# Reshaping an Antibody Fv Against HicB

The target is the bacterial HicB protein, possibly one domain of it: MKHKGYEAVIKYSDEDETFIGEVINTSDILVFDGETVDEVRISFVSVVNEYLEDCEKEGKKPQKPFSGKFMTRINPALHQNIFVKARKTGVSLNKFVEKALEEKLSA

The starting binder is an antibody Fv with a heavy (H:) and a light (L:) chain, each numbered sequentially: VH: QVQLVQSGAEVKKPGSSVKVSCKSSGGDFYLLIISWVRQAPGQGLDWMGGIAVRNGKAAYAQKFQGRVTISADIFSNTAYMELNSLTSEDTAVYFCARSFSTYRNIRMRVWGQGTTVTVSS VL: QSALTQPPAVSGTPGQRVTISCSGSDSNIGYGYVNWYQQFPGTAPKLLIYSNNFRRSVVPDRFSGSKSGTSASLAISGLQSEDEAEYYCAAFDDSLKAYVFGGGTQLTVL

In silico complex, binder last:
């Protein structure tokens, strides 16, 4: 579910008897709910619009979708192996990792 | 079954403080906004404030600003409301309630049973 | 005094339709969404209607909400004795930066 560049995932909570949505492509907390698909979509649009209005009123820049930069920690031997393999195949380490992540998402 | 269970009734003296707990069972506590609403005898509902559990940010109605502290503990799934400098005007039933939507779209789907706080000398 | 104004009491007879009004301003009802709560004596409030006119699935379809401009209305058709309760409208007020409840309306079923 997408609105103005923000993306949300929706799940149904049996315990709450409602759909619950969370915007996933920003570090700001945007949560919404509704008992039907139409109601939860209206709630999503509302939460995003209100967030953007608040940012404008307060003179704050809204948090943009993720930049593509993040830090992770992996096994040092794995780090060396992917570094060597990326060089052997003529790609940067960043490109090699990006392709691996794309393949994982497609699996 | 989603429930909010509040701490028991309290009798307090003027000038003291009260801290009411609200334990959430069921659902995803970290996604919740917990609101506190009070009702004086024979009166209407009076929103005191609320907290977004995930980031710990609280907002307060101006009437209570400076006297109320709202907090949440994600490890015990419990929210707290502490009200200081009590007067007889603070005698009321205090409710917690939970919502998923942001402050502007707060809709309190589930309410605690209420905690009676009596302030008398 | 609340930023949302409700009549203190309304009454009706079984089978009739009653409405409960809620009057606000551009900073609350005109800006955002109205919710309606039902409260029986000695109990916590219960959410009936959210986002102006979305009825909770557990609420009978004879309850409905509407909003026009800076005013909102809760309608109860086919009135039953079990509907006798206190009813509150509520909305976020952007000027106050707070959630506000109306003063409440006691519905009596005669």
């Amino acid at each position: 579910m997408k609105h103005k560049g923000y993306e949300a995932v929706i799940k149904y909570s049996d315990e709450d008897e409602t759909f619950i949505g969370e915007v996933i492509n920003t570090s700001d907390i945007l949560v919404f709910d509704g008992e039907t698909v139409d109601e939860v979509r209206i709630s999503f649009v509302s939460v995003v619009n209100e967030y953007l209005e608040d940012c404008e009123k307060e003179g704050k820049k809204p948090q943009k979708p993720f930049s593509g930069k993040f830090m992770t920690r992996i096994n040092p031997a794995l780090h060396q192996n992917i570094f060597v393999k990326a060089r052997k195949t003529g790609v940067s380490l960043n490109k090699f990792v990006e392709k691996a992540l794309e393949e994982k998402l497609s699996a | 079954q989603v429930q909010l269970v509040q701490s028991g009734a309290e009798v307090k003296k003027p000038g003291s403080s009260v801290k009411v707990s609200c334990k959430s069972s069921g659902g995803d506590f970290y996604l919740l906004i917990i609101s506190w609403v009070r009702q004086a005898p024979g009166q209407g509902l009076d929103w005191m404030g609320g907290i977004a559990v995930r980031n710990g940010k609280a907002a307060y109605a101006q009437k209570f600003q400076g006297r109320v502290t709202i907090s949440a503990d994600i490890f015990s799934n419990t929210a707290y409301m502490e009200l200081n400098s009590l007067t007889s005007e603070d005698t009321a039933v205090y409710f917690c309630a939970r919502s998923f939507s942001t402050y502007r779209n707060i809709r309190m789907r589930v309410w605690g049973q209420g905690t009676t706080v009596t302030v008398s000398s | 005094q609340s930023a949302l104004t409700q009549p203190p009491a309304v009454s009706g007879t079984p089978g009739q339709r009653v409405t409960i009004s809620c009057s606000g301003s551009d900073s609350n009802i005109g800006y955002g969404y109205v919710n309606w709560y039902q409260q029986f004596p000695g109990t916590a409030p219960k959410l009936l209607i959210y986002s102006n006119n979305f009825r909770r699935s557990v609420v009978p379809d004879r309850f409905s909400g509407s909003k026009s401009g800076t005013s909102a209305s809760l309608a109860i058709s086919g009135l039953q004795s079990e509907d006798e309760a206190e009813y509150y409208c509520a909305a976020f007020d952007d000027s106050l930066k707070a959630y506000v409840f109306g003063g409440g309306t006691q519905l009596t079923v005669l």

All structures and binding outcomes here are computed by a model, not measured at the bench.

## H:Gly26Arg, H:Ser101Trp and L:Ser57Gly

H:Gly26, in CDR-H1, only grazes target Glu15. H:Ser101, in CDR-H3, hydrogen-bonds to target Asp33. L:Ser57, in CDR-L2, bonds to target Glu35 through both backbone and side chain. If all three substitutions are applied, binding is predicted to go down, so the working design stays as it was. H:Arg26 gains a salt bridge with Glu15, but H:Trp101 loses the Asp33 bond and only brushes Val31 and Phe32, while L:Gly57 keeps just its backbone bond. Lost polar contacts probably outweigh the new charge pair.

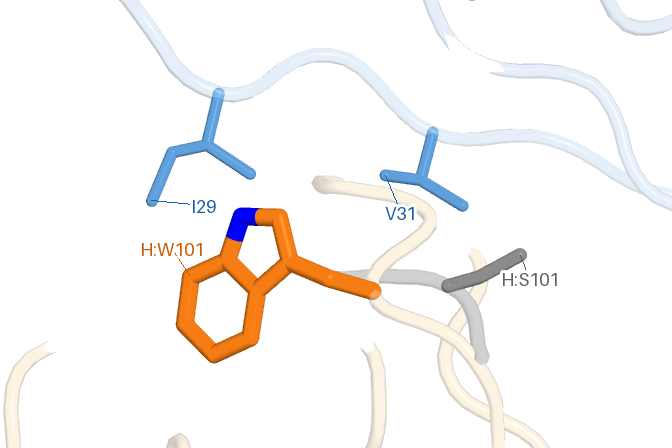
H:Ser101Trp near target Ile29 and Val31, with the old side chain gray, the new one orange and the target blue; the earlier binder is laid onto the new pose. Only one of the repeated predictions is pictured each time, with dashes for its possible hydrogen bonds; the description keeps to bonds found in a majority of the models.

## H:Arg98Tyr, H:Phe100Thr and L:Ser57Glu

Two of these sit in CDR-H3: H:Arg98 forms a salt bridge with target Asp16, and H:Phe100 packs against Asp16, Ile20 and Asp33. L:Ser57 holds Glu35 as before. With the trio in place, predicted binding is weaker than for the working design, which is kept. H:Tyr98 still hydrogen-bonds to Asp16 but without a charge, H:Thr100 reaches Asp33 but no longer packs on Asp16, and L:Glu57 sits near Glu35, acid beside acid. That repulsion, with the lost salt bridge, may explain the drop.

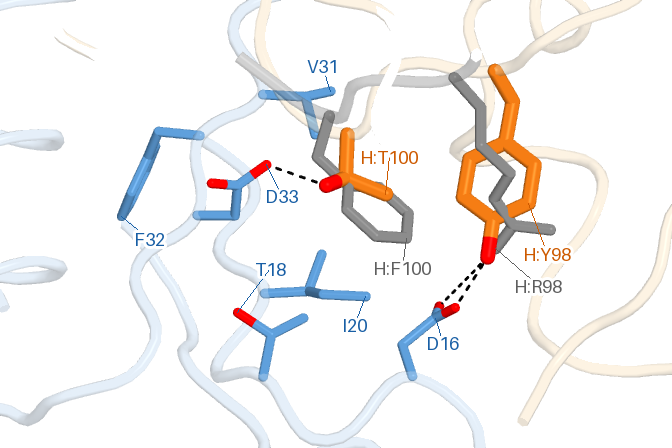
H:Phe100Thr and H:Arg98Tyr beside target Asp16, Ile20 and Asp33.

## H:Phe100Tyr, H:Asn105Trp and H:Arg109Asn

All three lie in CDR-H3. H:Phe100 packs as described, H:Asn105 hydrogen-bonds to target Glu50, and H:Arg109 pairs with Glu35, packs on Thr18 and bonds to the backbone of Asp16. The binder carrying these substitutions is predicted to underperform the working design, and they are dropped. H:Tyr100 keeps the packing and adds a hydrogen bond to Asp16; H:Trp105 keeps Glu50 and packs on Ser43 and Ser46. H:Asn109, however, merely grazes Asp33, so the likeliest cost is the missing positive charge.

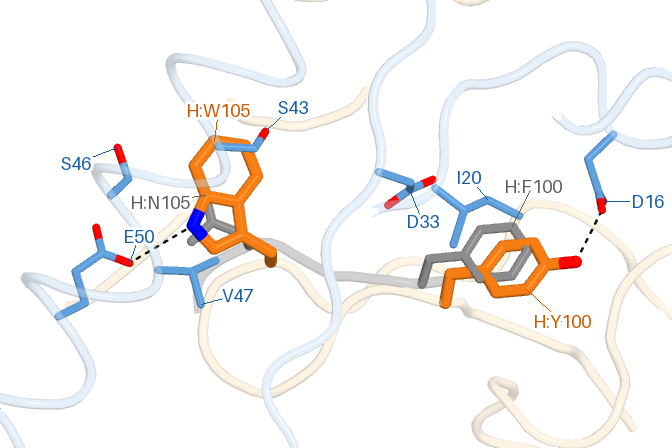
H:Phe100Tyr and H:Asn105Trp with target residues including Asp16, Asp33, Ser43, Ser46 and Glu50.

## H:Gly27His, H:Asn105Tyr and L:Arg56Tyr

H:Gly27, in CDR-H1, makes a backbone hydrogen bond to target Glu15. H:Asn105 bonds to Glu50, and L:Arg56, in CDR-L2, packs on and forms a salt bridge with Glu35. Modelling the three together suggests poorer binding, and the working design is unchanged. H:His27 retains the backbone bond. H:Tyr105 swaps its Glu50 bond for packing on Ser43 and Ser46, and L:Tyr56 still packs on Glu35 but cannot pair with its charge, which plausibly contributes to the loss.

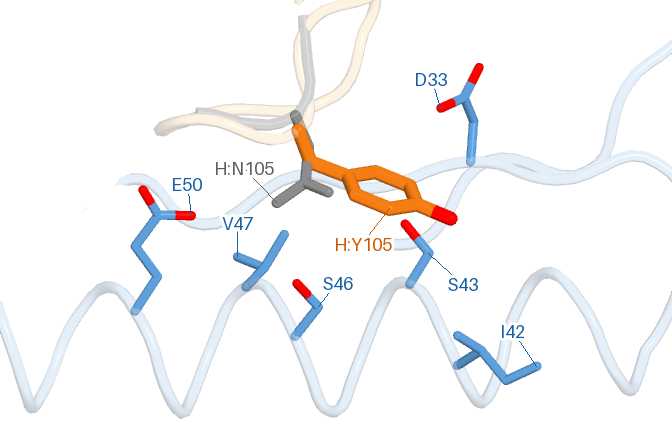
H:Asn105Tyr near target Ser43, Ser46 and Glu50.

## H:Ala52Val, L:Tyr33His and L:Ser57Lys

H:Ala52, in CDR-H2, has no steady target contact. L:Tyr33, in CDR-L1, packs on target Ser46, and L:Ser57 again holds Glu35. Assuming the binder acquires all three, the complex is expected to be more stable, and they are carried forward into a new working design. H:Val52 still touches nothing steadily. L:His33 turns to Glu50, packing and hydrogen-bonding there, while L:Lys57 keeps the backbone bond to Glu35, adds a side-chain bond to that residue's backbone, and packs on it. A basic side chain beside an acidic one is a reasonable explanation, though the shares cannot be separated.

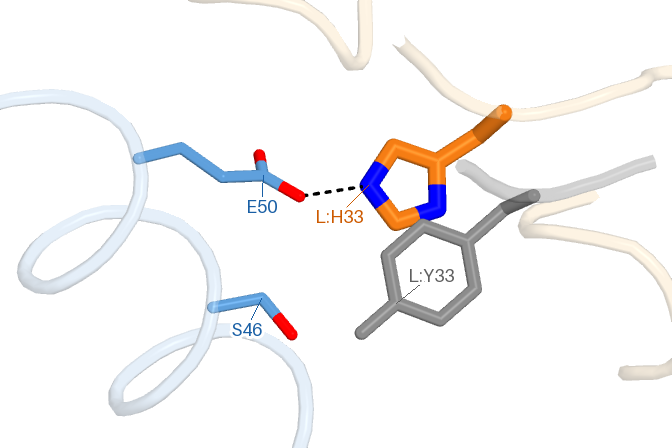
L:Tyr33His with target Ser46 and Glu50.

## H:Arg98Lys and L:Phe54Pro

H:Arg98 still pairs with target Asp16. L:Phe54, in CDR-L2, packs on Glu39 and Ile42. If both substitutions are made, binding is predicted to go down, and neither is kept. H:Lys98 preserves the salt bridge, whereas L:Pro54 scarcely meets Glu39 and loses Ile42. The smaller, non-aromatic side chain probably covers too little surface, although H:Val2 also loses its contacts with Glu15 and Asp16.

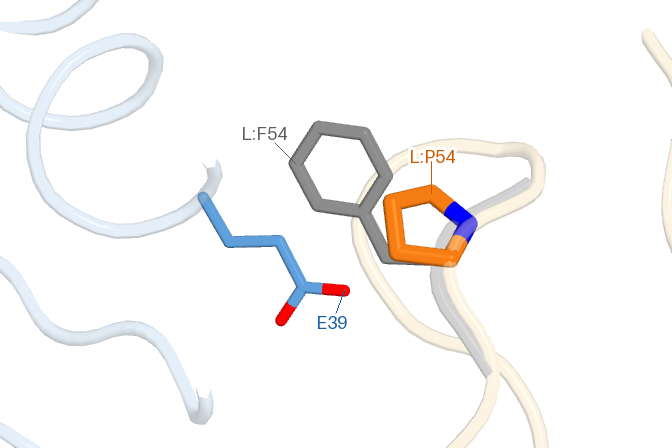
L:Phe54Pro near target Glu39, with the earlier binder laid onto the new pose.

## H:Leu31Phe and H:Tyr103Glu

H:Leu31, in CDR-H1, lightly touches target Lys11, Ile20, Glu22 and Val31. H:Tyr103, in CDR-H3, packs on Tyr51 and Asp54. With both changes in place, predicted binding is about the same as for the working design, which therefore stands. H:Phe31 packs on Glu22 and Val31, but H:Glu103 has no steady contact, and H:Arg54 loses its salt bridge with Glu22. Gains and losses may simply cancel.

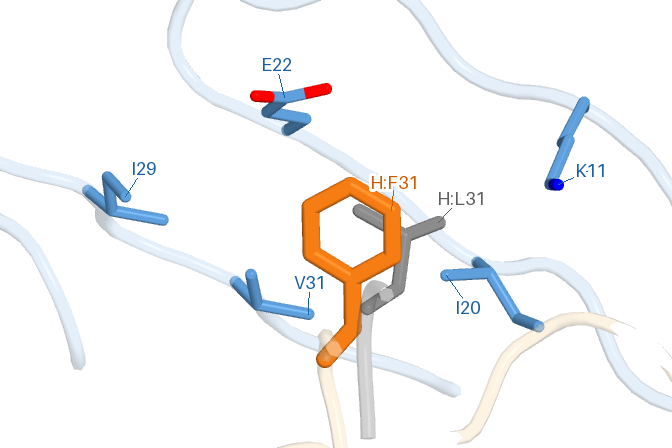
H:Leu31Phe among target Lys11, Ile20, Glu22, Ile29 and Val31.

## H:Gly26Pro, H:Arg104Ile and L:Arg56Phe

H:Gly26 grazes target Glu15. H:Arg104, in CDR-H3, packs on Glu50 and forms salt bridges with Glu53 and Asp54; L:Arg56 pairs with Glu35. The binder carrying this trio is predicted to fall far below the working design, which is retained. H:Pro26 packs on Glu15, and H:Ile104 stays on Glu50 but cannot pair with the acids. L:Phe56 only skims Glu35, though L:Lys57 now forms a salt bridge there. Removing two positive charges from acidic surroundings is the likely problem.

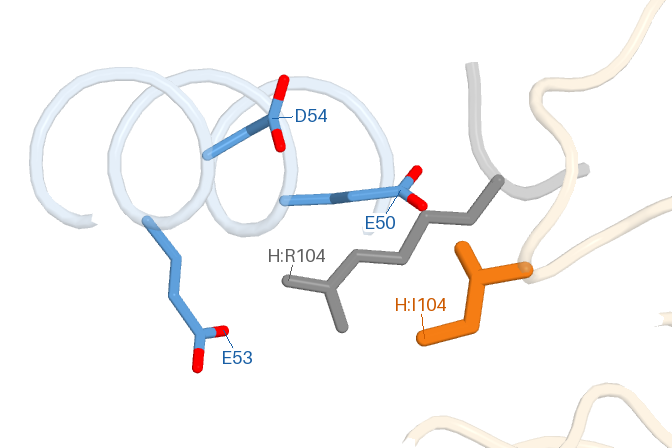
H:Arg104Ile with target Glu50, Glu53 and Asp54.

## L:Arg55Tyr and L:Lys97His

L:Arg55, in CDR-L2, passes close to target Glu35 and Glu39 without firm contact. L:Lys97, in CDR-L3, forms a salt bridge with Glu58. Modelling the pair suggests poorer binding, and the working design remains. L:Tyr55 is as loosely placed as the arginine was, while L:His97 has no steady contact. The lost Glu58 pairing may account for the decline.

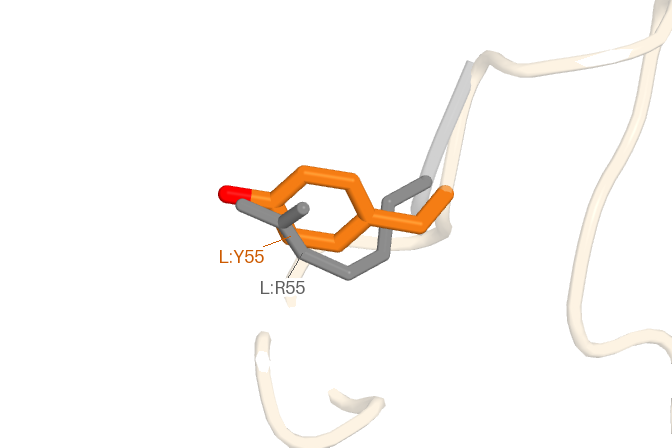
L:Arg55Tyr, with no target residue close enough to be drawn.

## H:Arg98Val and H:Tyr103Phe

H:Arg98 pairs with target Asp16, and H:Tyr103 packs on Tyr51 and Asp54. Assuming the binder acquires both substitutions, the complex is expected to be less stable, so they are set aside. Neither H:Val98 nor H:Phe103 makes a steady contact. Valine has no charge to offer Asp16, a probable part of the loss.

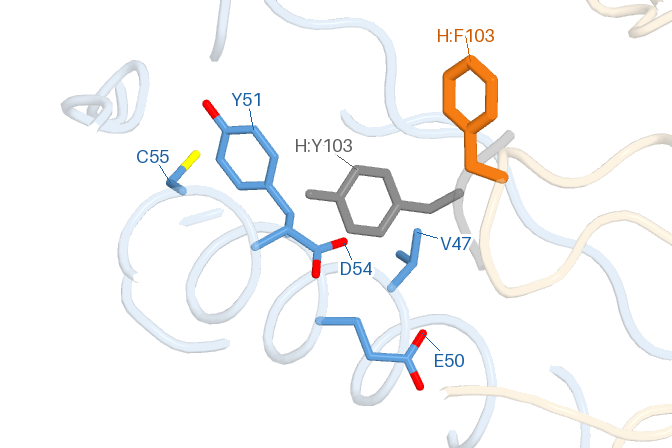
H:Tyr103Phe in a setting that includes target Glu50, Tyr51 and Asp54.

## H:Arg98Glu, L:Phe54Lys and L:Lys97Tyr

The outgoing residues pair with target Asp16 (H:Arg98), pack on Glu39 and Ile42 (L:Phe54), and pair with Glu58 (L:Lys97). If all three are replaced, binding is predicted to go down sharply, and the working design holds. The model gives no trustworthy placement for this variant, so its new contacts cannot be read. Putting a negative charge opposite Asp16 is a plausible contributor.

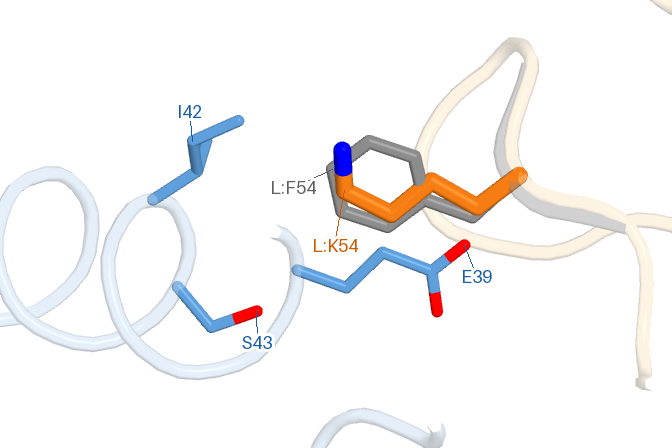
L:Phe54Lys near target Glu39, Ile42 and Ser43, with the variant laid onto the earlier design's pose.

## H:Leu31Pro, H:Arg54Met and H:Arg98Gln

H:Leu31 makes only light contacts. H:Arg54, in CDR-H2, forms a salt bridge with target Glu22 and packs on Ile29, and H:Arg98 pairs with Asp16. With these substitutions in place, predicted binding is weaker than for the working design, which continues unchanged. H:Pro31 packs on Val31 and H:Met54 keeps Ile29, but H:Gln98 has no steady contact. Two salt bridges vanish with the two arginines, the likeliest reason.

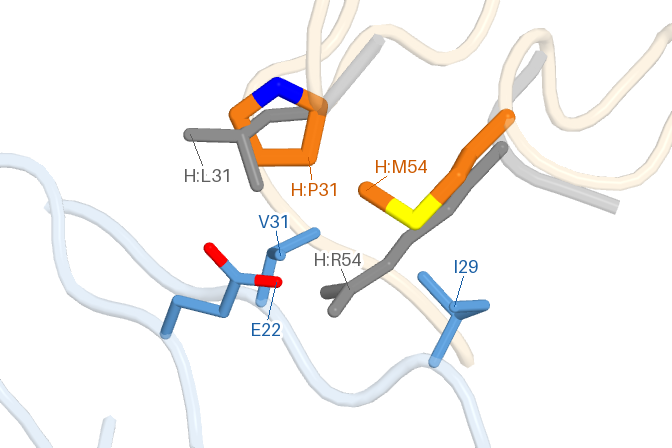
H:Arg54Met and H:Leu31Pro near target Glu22, Ile29 and Val31, with the earlier binder laid onto the new pose.

## H:Arg54Val, L:Phe54Arg and L:Arg56His

H:Arg54 holds target Glu22 and Ile29, L:Phe54 packs on Glu39 and Ile42, and L:Arg56 pairs with Glu35. The binder with all three changes is predicted to perform far worse than the working design, and none is adopted. H:Val54 keeps only Ile29. L:Arg54 packs on Glu39 and hydrogen-bonds to Ser43 but gives up Ile42, and L:His56 hardly meets Glu35. Lost charge pairs and lost nonpolar packing may both matter.

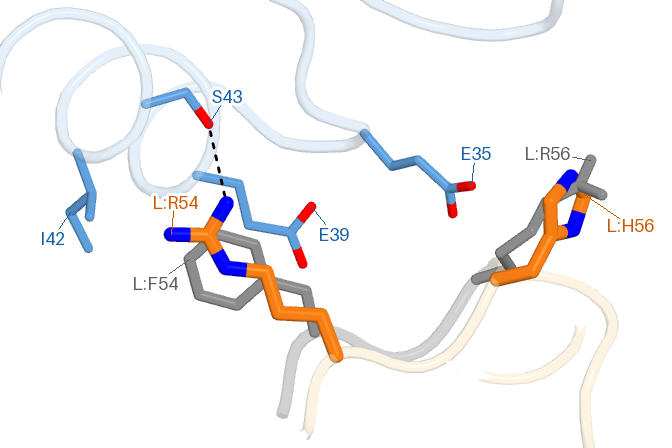
L:Phe54Arg and L:Arg56His around target Glu35, Glu39, Ile42 and Ser43.

## H:Asp28Met, H:Arg104Met and L:Tyr50Arg

H:Asp28, in CDR-H1, pairs with target Lys11, and H:Arg104 with Glu53 and Asp54. L:Tyr50, a framework residue, packs on Gly34 and hydrogen-bonds to Glu39 and the backbone of Glu35. Modelling the trio suggests poorer binding, and the working design survives. L:Arg50 gains salt bridges with Glu35 and Glu39, while H:Met28 packs on Ile20 and H:Met104 stays on Glu50. The new charge pairs evidently do not make up for the rest, perhaps because both methionines forfeit salt bridges.

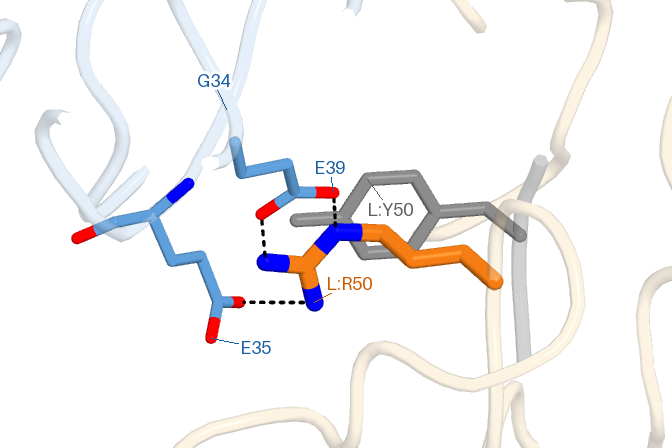
L:Tyr50Arg with target Gly34, Glu35 and Glu39.

## H:Thr102Asn and L:Tyr31Arg

H:Thr102, in CDR-H3, hydrogen-bonds to the backbone of target Val31 through both its backbone and its side chain. L:Tyr31, in CDR-L1, packs on and hydrogen-bonds to Asp54. Assuming the binder acquires both, the complex is expected to be more stable, and the pair joins the working design. Yet H:Asn102 makes only light contacts and L:Arg31 no steady one. Nearby, H:Phe100 now packs on Val31 and H:Ser101 forms a backbone bond to it, but the contacts do not clearly explain the gain.

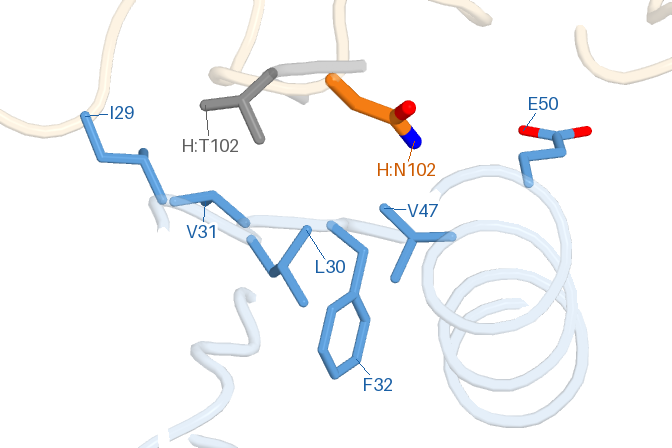
H:Thr102Asn near target residues including Val31, Phe32, Val47 and Glu50.

## H:Ser101Ala, H:Asn105Asp and L:Ala98Ile

H:Ser101 now packs on target Val31 and bonds to it backbone to backbone. H:Asn105 and L:Ala98, in CDR-H3 and CDR-L3, have no steady contact. If these substitutions are applied, binding is predicted to go up, and all three are carried forward. H:Ala101 keeps both Val31 contacts, and the other two new residues still touch nothing steadily. H:Leu31 now packs on Val31 and L:Tyr50 on Glu39, but such small shifts leave the improvement largely unexplained.

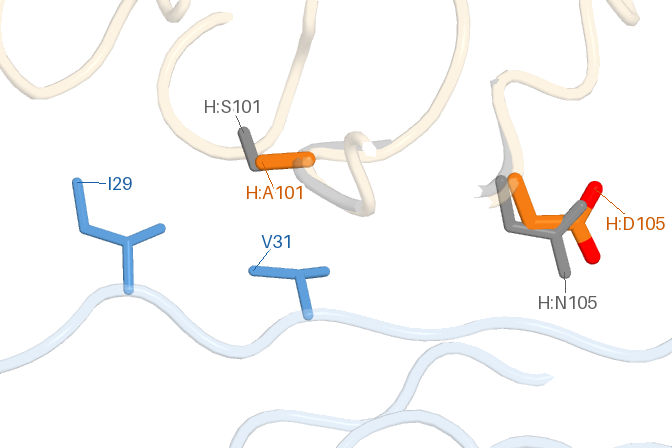
H:Ser101Ala and H:Asn105Asp, with target Ile29 and Val31 drawn and the earlier binder laid onto the new pose.

## The final design

The last working design is the overall best, predicted to bind far better than the starting one: VH: QVQLVQSGAEVKKPGSSVKVSCKSSGGDFYLLIISWVRQAPGQGLDWMGGIVVRNGKAAYAQKFQGRVTISADIFSNTAYMELNSLTSEDTAVYFCARSFANYRDIRMRVWGQGTTVTVSS VL: QSALTQPPAVSGTPGQRVTISCSGSDSNIGRGHVNWYQQFPGTAPKLLIYSNNFRRKVVPDRFSGSKSGTSASLAISGLQSEDEAEYYCAAFDDSLKIYVFGGGTQLTVL

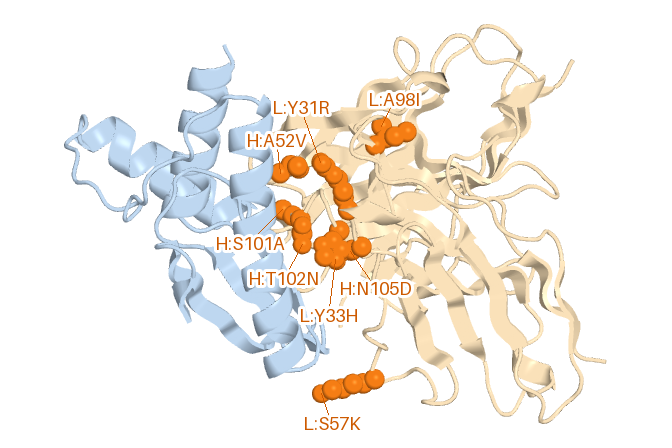
The whole final complex, with the target pale blue, the binder pale orange and the side chains that differ from the start as orange spheres.

## What this target wants from a binder

The predictions favor positive charge against an acidic surface. H:Arg98 faces Asp16, H:Arg104 faces Asp54, H:Arg109 faces Asp33 and Glu35, and L:Arg56 faces Glu35. Every uncharged or acidic replacement tried at these positions accompanies a predicted loss, though always alongside other changes. Even H:Arg98Lys, which keeps its charge, appears in a weaker pair, so that position's tolerance for lysine remains open.

At L:57, lysine belongs to a favorable set, while glycine and glutamate appear in unfavorable ones. Charge is not a cure-all, however: L:Tyr50Arg gains salt bridges within a weaker combination, and lysine or arginine at L:54 accompanies a large predicted loss. L:54 seems to want phenylalanine, packed on Glu39 and Ile42.

In CDR-H3, H:Phe100 is best left as a nonpolar aromatic, since threonine and tyrosine both come with losses. Small residues suit H:101, where alanine is favored in its set and tryptophan is not. At H:105, the bulky aromatics appear in losing sets and aspartate in a winning one, though without a contact to explain it.

The predictions therefore favor keeping the arginines, preserving the phenylalanine packing, and avoiding acidic side chains beside the target's acids. Because substitutions were tested in groups, these remain tendencies rather than proven single-residue effects.